# Exploring an antibody's interface with ribosomal protein uL23c

The starting design is an antibody Fv that sits against its target through the three heavy-chain CDR loops. That target is large ribosomal subunit protein uL23c from Gracilariaceae. Every structure and binding outcome here is computed, and none comes from an experiment.

Target sequence: MSNNKNTLALMNIIKRPILTDKTTKMVEDNKYYFAVEIKTKKSEIKQAVEKLFNVKVEKINTLIIRPQKKRIGKHTGYKSQYKKAIVKLNNKYRINLFSDN

Starting design: VH: QVQLVQSGAEVKKPGASVKVSCKASGYIFFFSYLHWVRQAPGQGLEWMGYILDFFDIAKYNEKFKGKATMTSDTSASTAYMELSSLRSDDTAVYYCARALNFQSMAADYWGQGTTVTVSS VL: DIVMTQSPSTLSASVGDRVTITCKASQSTKKGRAWYQQKPGKAPKLLISDTSNLESGVPSRFSGSGSGTEFTLTISSLQPDDFATYFCQQDGSSPTTFGQGTKLEIK

Co-folded model of the target and the binder:
């Protein structure tokens, strides 16, 4: 990671990974699931992933995840909606999340 | 600049535990692999595992599962490694180290090391 | 685990000498090697990543090469600051492993 200011800006696009048993298995197919900023385009997501992780992206699919009603104690509210990105990397690259044992 | 500052040397008896800290500065701790590597006296380097807060993961070398527990405090940019049920062969210098990038296990910045001595 | 064997284990040399340290893996990996220098009481210092990529601030007298199972670190003209222990590392197979080290001593 070479420039903290640029990295922070790109992290506003790529919020966090989505890690479940199912998405974790998709890493074997070189597919990575991220929660991303809802107003970002696929091209912006591609640039962010490629720059943050120093990889080449082959394909991106996105979808909007609906707001969910949330209860915290006696309060009712809504979780923010977000965009899910499914990122397929070029076969020459991977993100070193889960090394094989 | 990038700096990893570890907690001080520890002397422990067999059966005790120890928690080593590694405070990071000069880079985005949340978004970097942080490795733990040990070096027994007069010996080479052994990779123990890494953490990456962005993905909320910890990966352990199988040899150290059950011995080591790696955690972090993201708000303090600090990693921790706890060693349990200490034995004399756990005597070593323990390093934290930042990975070069997301593709490589090589580490470009290292802490100063924490000497853990386990004596009967 | 991939066993990394360095040769020689100890090397005696004089200032100005050209030295070569070899790192041999028990089986081929798909990735290159990293090389580290370590002085007594100090943490390892990364010299070379990805077989031949010289890290920032490392003198150009250090170089790396190799392929398959055999990789080398070369110091073209040994300087007083270069007397240390050297380690290679592979990361093509989990767990990442290091060579046993080569101690470079003044003759």

Numbering runs sequentially along each chain, with antibody residues marked heavy or light.

In CDR-H1, heavy Ile28, Phe30 and Phe31 gather around target Met11. In CDR-H2, heavy Phe54 covers target residues 14–17, while heavy Phe55 nestles among target Pro17, Phe34, Phe53, Ile95 and Leu97. Heavy Tyr33, Tyr50, Phe102 and Gln103 add hydrogen bonds to the target's backbone.

Each candidate is compared with the reference, the best design so far.

## Valine in place of heavy Ile57

Would swapping the starting design for this candidate improve predicted binding?

Result: Yes, a large improvement, making it the reference. Isoleucine rests against target Leu97, whereas valine meets both Leu97 and Phe98. Heavy Lys59 and Gln103 gain contacts with target Ser99 and Tyr93, respectively, though heavy Phe102 loses its backbone hydrogen bond with target Asn96. The shorter side chain may let the loop settle more snugly.

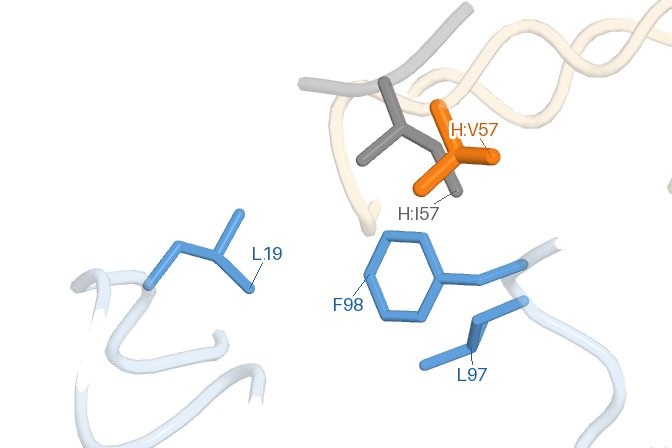
Valine (orange) in place of heavy Ile57 (gray), with target Leu19, Leu97 and Phe98 (blue). In every panel, a dashed line is a polar contact in that particular model; the text follows the consensus of the predictions, so the two can differ.

## Asparagine, threonine and tyrosine in place of heavy Gly26, Tyr27 and Gln103

Does this candidate lose affinity?

Result: Yes, predicted affinity falls sharply. Heavy Gly26 and Tyr27 only graze target Asn4, but heavy Gln103 hydrogen-bonds to the backbone of target Phe53 and Arg94. The candidate cannot be placed reliably, and no single mutation can be blamed.

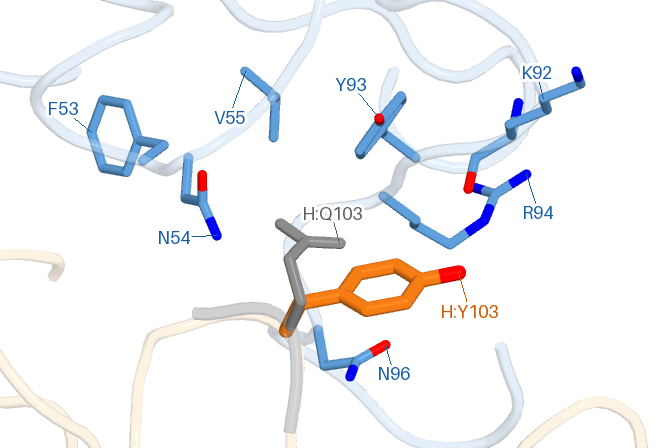
Tyrosine in place of heavy Gln103, overlaid on the reference pose, with target Phe53, Tyr93 and Arg94.

## Asparagine in place of heavy Gln103

Would dropping this candidate mean missing a better binder?

Result: No, predicted binding declines steeply. No trustworthy pose emerges. Asparagine keeps the amide but is one carbon shorter, so it may not reach the backbone of target Phe53 and Arg94.

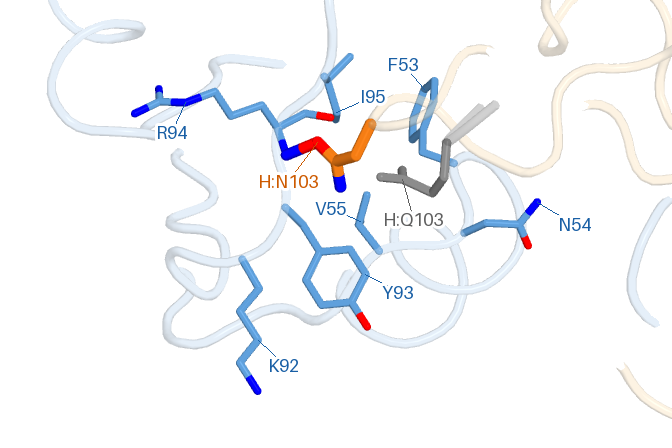
Asparagine in place of heavy Gln103, with target Phe53, Tyr93 and Arg94.

## Valine in place of heavy Phe31

True or false: this candidate would outperform the reference.

Result: False, it is predicted to underperform badly. The phenylalanine ring spans target Thr7, Met11, Leu52 and Phe53. Valine is probably too small to cover this patch, though its pose is too uncertain to confirm that.

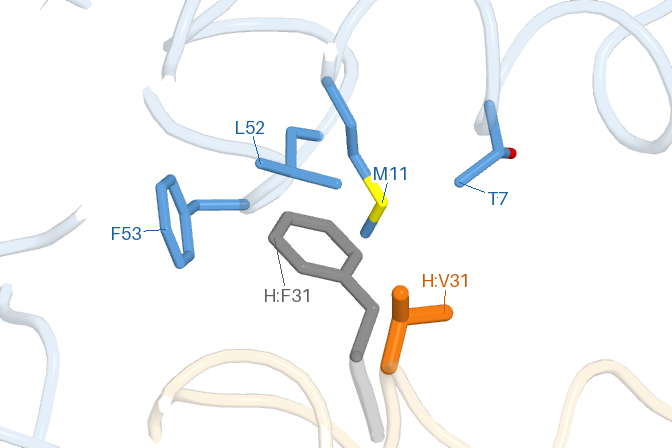
Valine in place of heavy Phe31, with target Thr7, Met11, Leu52 and Phe53.

## Threonine in place of heavy Lys59

Is this candidate a poorer binder than the reference?

Result: Yes, far poorer in the prediction. Lysine lies along target Phe98 and Ser99 and hydrogen-bonds to the former's backbone. The candidate has no dependable pose, but threonine plausibly lacks the necessary reach.

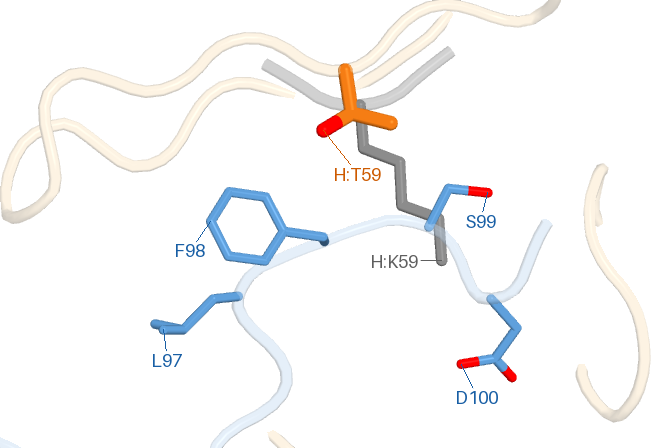
Threonine in place of heavy Lys59, with target Phe98, Ser99 and Asp100.

## Leucine in place of heavy Val57

Would switching to this candidate improve binding?

Result: No, it is a major predicted setback. Valine's packing against target Leu97 and Phe98 gives way to glancing contact with Leu19 and Leu97. Despite some gains elsewhere, heavy Ile28 also loses target Asn4, Thr7 and Leu8. Leucine's longer, differently branched side chain may shift the whole antibody.

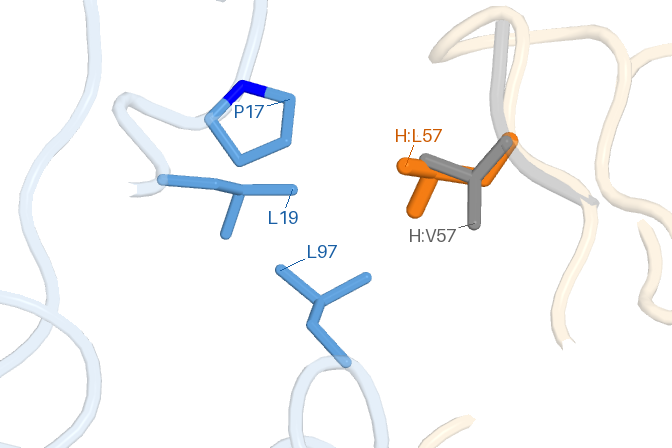
Leucine in place of heavy Val57, with the reference overlaid on the new pose, beside target Pro17, Leu19 and Leu97.

## Threonine in place of heavy Val57

Does this mutation cost affinity?

Result: Yes, much of the predicted affinity is lost. Threonine resembles valine in shape, yet only brushes target Leu97 and Phe98. Trading a methyl for a hydroxyl probably suits these greasy neighbors poorly.

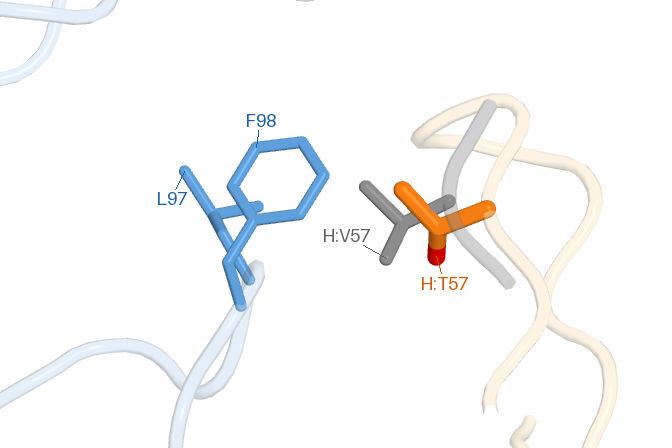
Threonine in place of heavy Val57, with target Leu97 and Phe98.

## Glycine, threonine and asparagine in place of heavy Asp56, Ala58 and Ser104

Would discarding this candidate mean missing a better binder?

Result: Yes, it is predicted to bind better and becomes the reference, with heavy Val57 retained. Heavy position 56 gives up a faint contact with target Leu19, heavy Thr58 now skims target Ser99, and heavy position 104 has no stable contact before or after. Meanwhile, target Asn54 gains packing from heavy Asn101 and a hydrogen bond from the backbone of heavy Phe102. The benefit may come indirectly through loop shape, and cannot be assigned to one mutation.

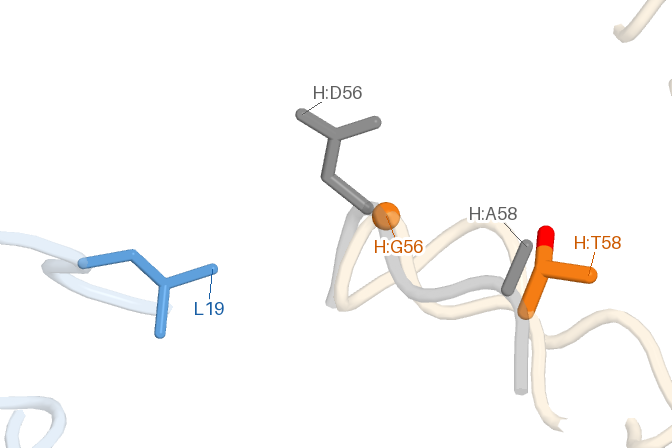
Glycine and threonine in place of heavy Asp56 and Ala58, with target Leu19.

## Phenylalanine in place of heavy Tyr33

True or false: this candidate would beat the reference.

Result: False, its computed binding is far weaker. The ring packs against target Asn96 and Leu97, but without the hydroxyl it loses the hydrogen bond to the Asn96 backbone. Packing apparently cannot replace that anchor.

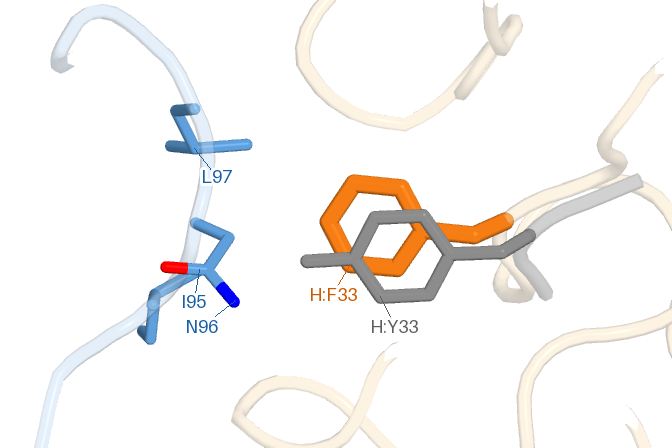
Phenylalanine in place of heavy Tyr33, with target Ile95, Asn96 and Leu97.

## Valine, glutamate and tyrosine in place of heavy Tyr33, Val57 and Gln103

Is this candidate a weaker binder than the reference?

Result: Yes, it is expected to be much weaker. The mutations replace two side chains that bond to the target's backbone and put a charge where valine meets target Leu97 and Phe98. Any could hurt, and no reliable pose is available to clarify.

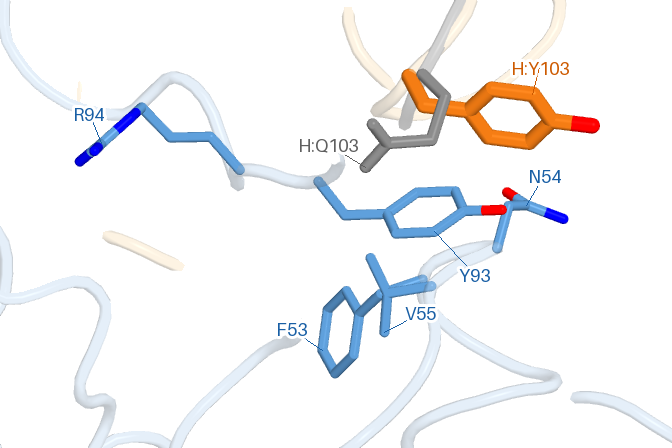
Tyrosine in place of heavy Gln103, overlaid on the reference pose, with target Phe53, Asn54 and Arg94.

## Tyrosine, valine and histidine in place of heavy Phe31, Tyr33 and Phe102

Would adopting this candidate improve on the reference?

Result: No, modelled binding suffers a large setback. Heavy Tyr31 bonds to the backbone of target Ile14 but leaves target Thr7. Heavy Val33 loses the bond to target Asn96. Heavy His102 keeps target Phe53 and adds Ile95, but drops the bond to Asn54. Their separate effects are unresolved.

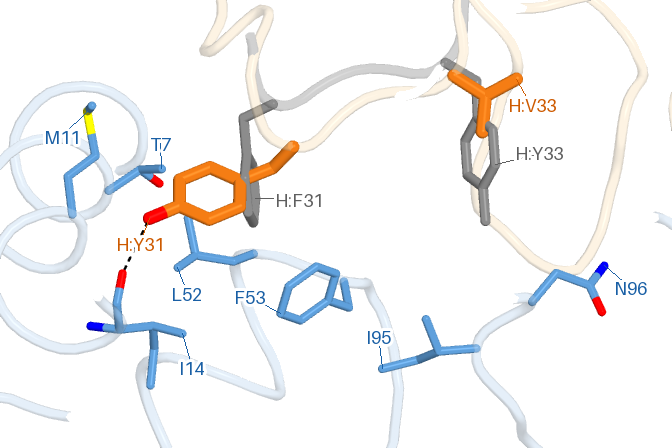
Tyrosine and valine in place of heavy Phe31 and Tyr33, with target Met11, Ile14 and Asn96.

## Leucine, isoleucine and leucine in place of heavy Tyr50, Leu52 and Gln103

Does this candidate give up affinity?

Result: Yes, predicted affinity drops greatly. Heavy Leu52 only grazes the target, but heavy Tyr50 bonds to its backbone at Asn96, as heavy Gln103 does at Phe53 and Arg94. Leucine side chains cannot make these bonds, a plausible explanation, although the pose is uncertain and the mutations come together.

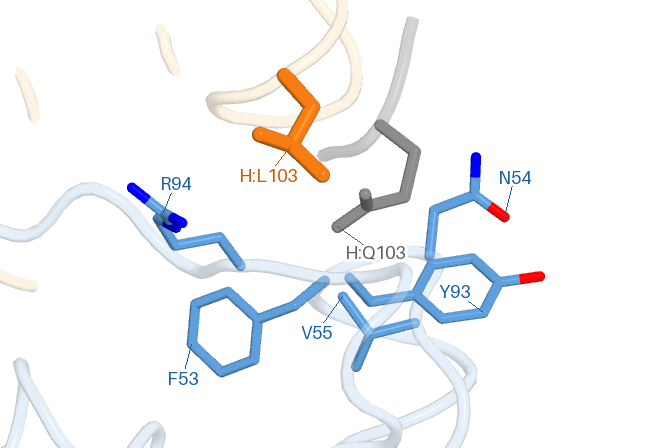
Leucine in place of heavy Gln103, with target Phe53, Tyr93 and Arg94.

## Tyrosine in place of heavy Phe31

Would skipping this candidate mean overlooking a better binder?

Result: No, predicted binding is much worse. Tyrosine keeps target Met11 and Leu52 but loses Thr7 and Phe53, and heavy Tyr50 loses its bond to target Asn96. The added hydroxyl seems ill suited to this largely nonpolar patch.

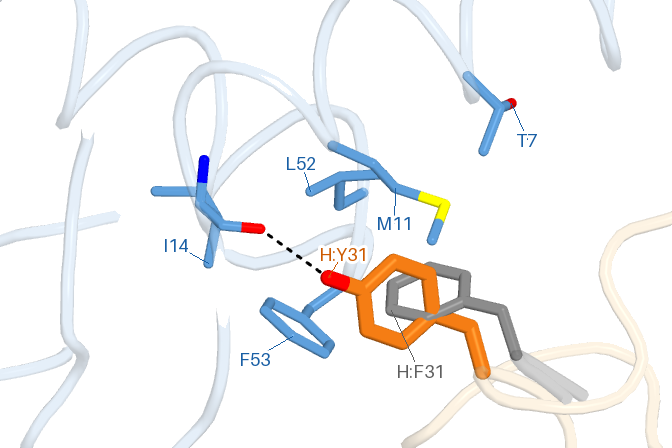
Tyrosine in place of heavy Phe31, with target Thr7, Met11, Leu52 and Phe53.

## Serine, tyrosine and isoleucine in place of heavy Ile28, Phe30 and Phe102

True or false: this candidate would outdo the reference.

Result: False, it is predicted to fall far behind. Heavy Ile28 covers target Asn4, Thr7 and Leu8, whereas serine scarcely reaches Thr7. Heavy Tyr30 loses target Met11, while heavy Ile102 still meets target Phe53. A looser hold on the target's N-terminal helix may contribute.

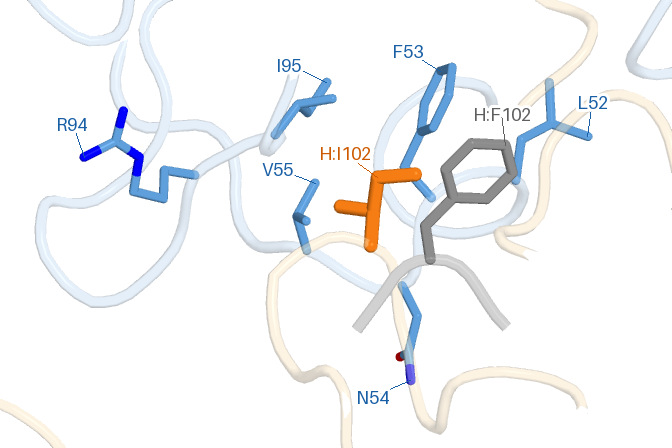
Isoleucine in place of heavy Phe102, with target Phe53, Asn54 and Ile95.

## Glutamine in place of heavy Gly26

Does this candidate bind less well than the reference?

Result: Yes, by a wide predicted margin. Glycine's backbone hydrogen-bonds to target Asn4, while glutamine makes no lasting contact. Heavy Ile28 also loses target Asn4 and Leu8, and heavy Phe30 loses target Met11. Glycine may permit a loop shape that glutamine disfavors.

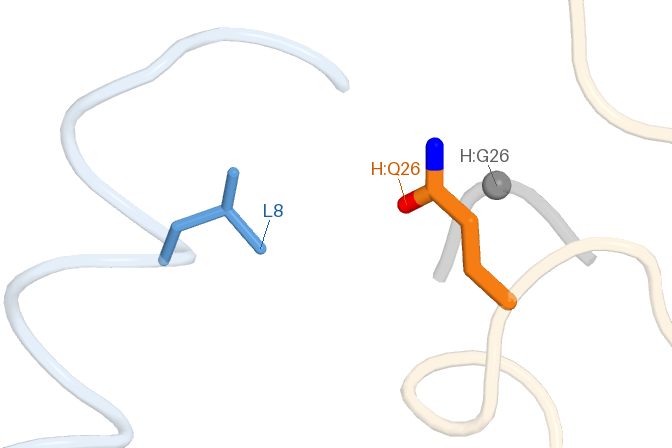
Glutamine in place of heavy Gly26, with the reference overlaid on the new pose, beside target Leu8.

## Tyrosine in place of heavy Phe102

Would trading the reference for this candidate improve binding?

Result: No, the prediction is a severe setback. Tyrosine keeps target Phe53 and adds Ile95, but its backbone no longer bonds to target Asn54. These modest contact changes do not fully explain so large a decline.

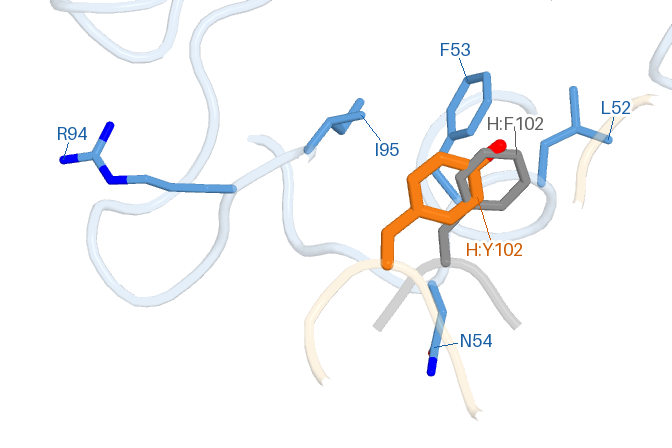
Tyrosine in place of heavy Phe102, with target Phe53, Asn54 and Ile95.

## The final design

The best design carries valine, glycine, threonine and asparagine in place of heavy Ile57, Asp56, Ala58 and Ser104, respectively. It is predicted to bind far better than the start, with a confidently modelled interface that includes a salt bridge from heavy Lys65 to target Asp100.

Final sequence: VH: QVQLVQSGAEVKKPGASVKVSCKASGYIFFFSYLHWVRQAPGQGLEWMGYILDFFGVTKYNEKFKGKATMTSDTSASTAYMELSSLRSDDTAVYYCARALNFQNMAADYWGQGTTVTVSS VL: DIVMTQSPSTLSASVGDRVTITCKASQSTKKGRAWYQQKPGKAPKLLISDTSNLESGVPSRFSGSGSGTEFTLTISSLQPDDFATYFCQQDGSSPTTFGQGTKLEIK

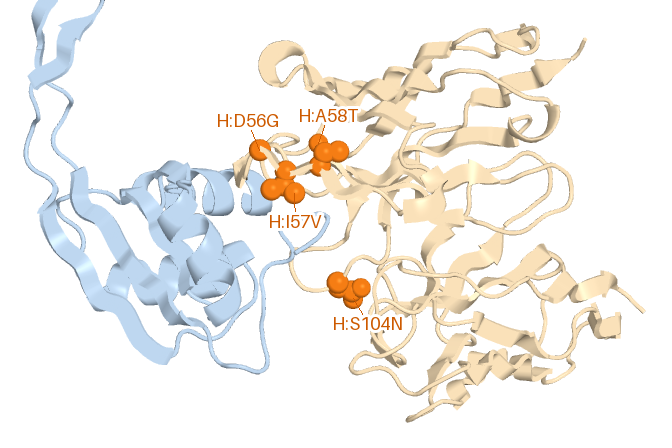
The final complex, with the target pale blue, the antibody pale orange and the mutated side chains as orange spheres.

## What this target wants

The predictions favor closely fitted nonpolar side chains. Heavy position 57 does best with valine against target Leu97 and Phe98, with larger or more polar choices faring worse. Heavy positions 31 and 102 prefer phenylalanine to tyrosine around target Phe53. Heavy Ile28, Phe30, Phe54 and Phe55 extend this surface, though none is tested alone.

They also favor hydrogen bonds to the target's backbone: heavy Tyr33 to Asn96, and heavy Gln103 to Phe53 and Arg94. Heavy Tyr50 probably helps similarly. Lysine at heavy 59 and glycine at heavy 26 are worth keeping, as are heavy Gly56, Thr58 and Asn104 as a set.

The predicted pitfalls are shortening side chains that reach the target's backbone, removing their hydrogen-bonding groups, shrinking heavy Phe31, and adding hydroxyls at the nonpolar contacts.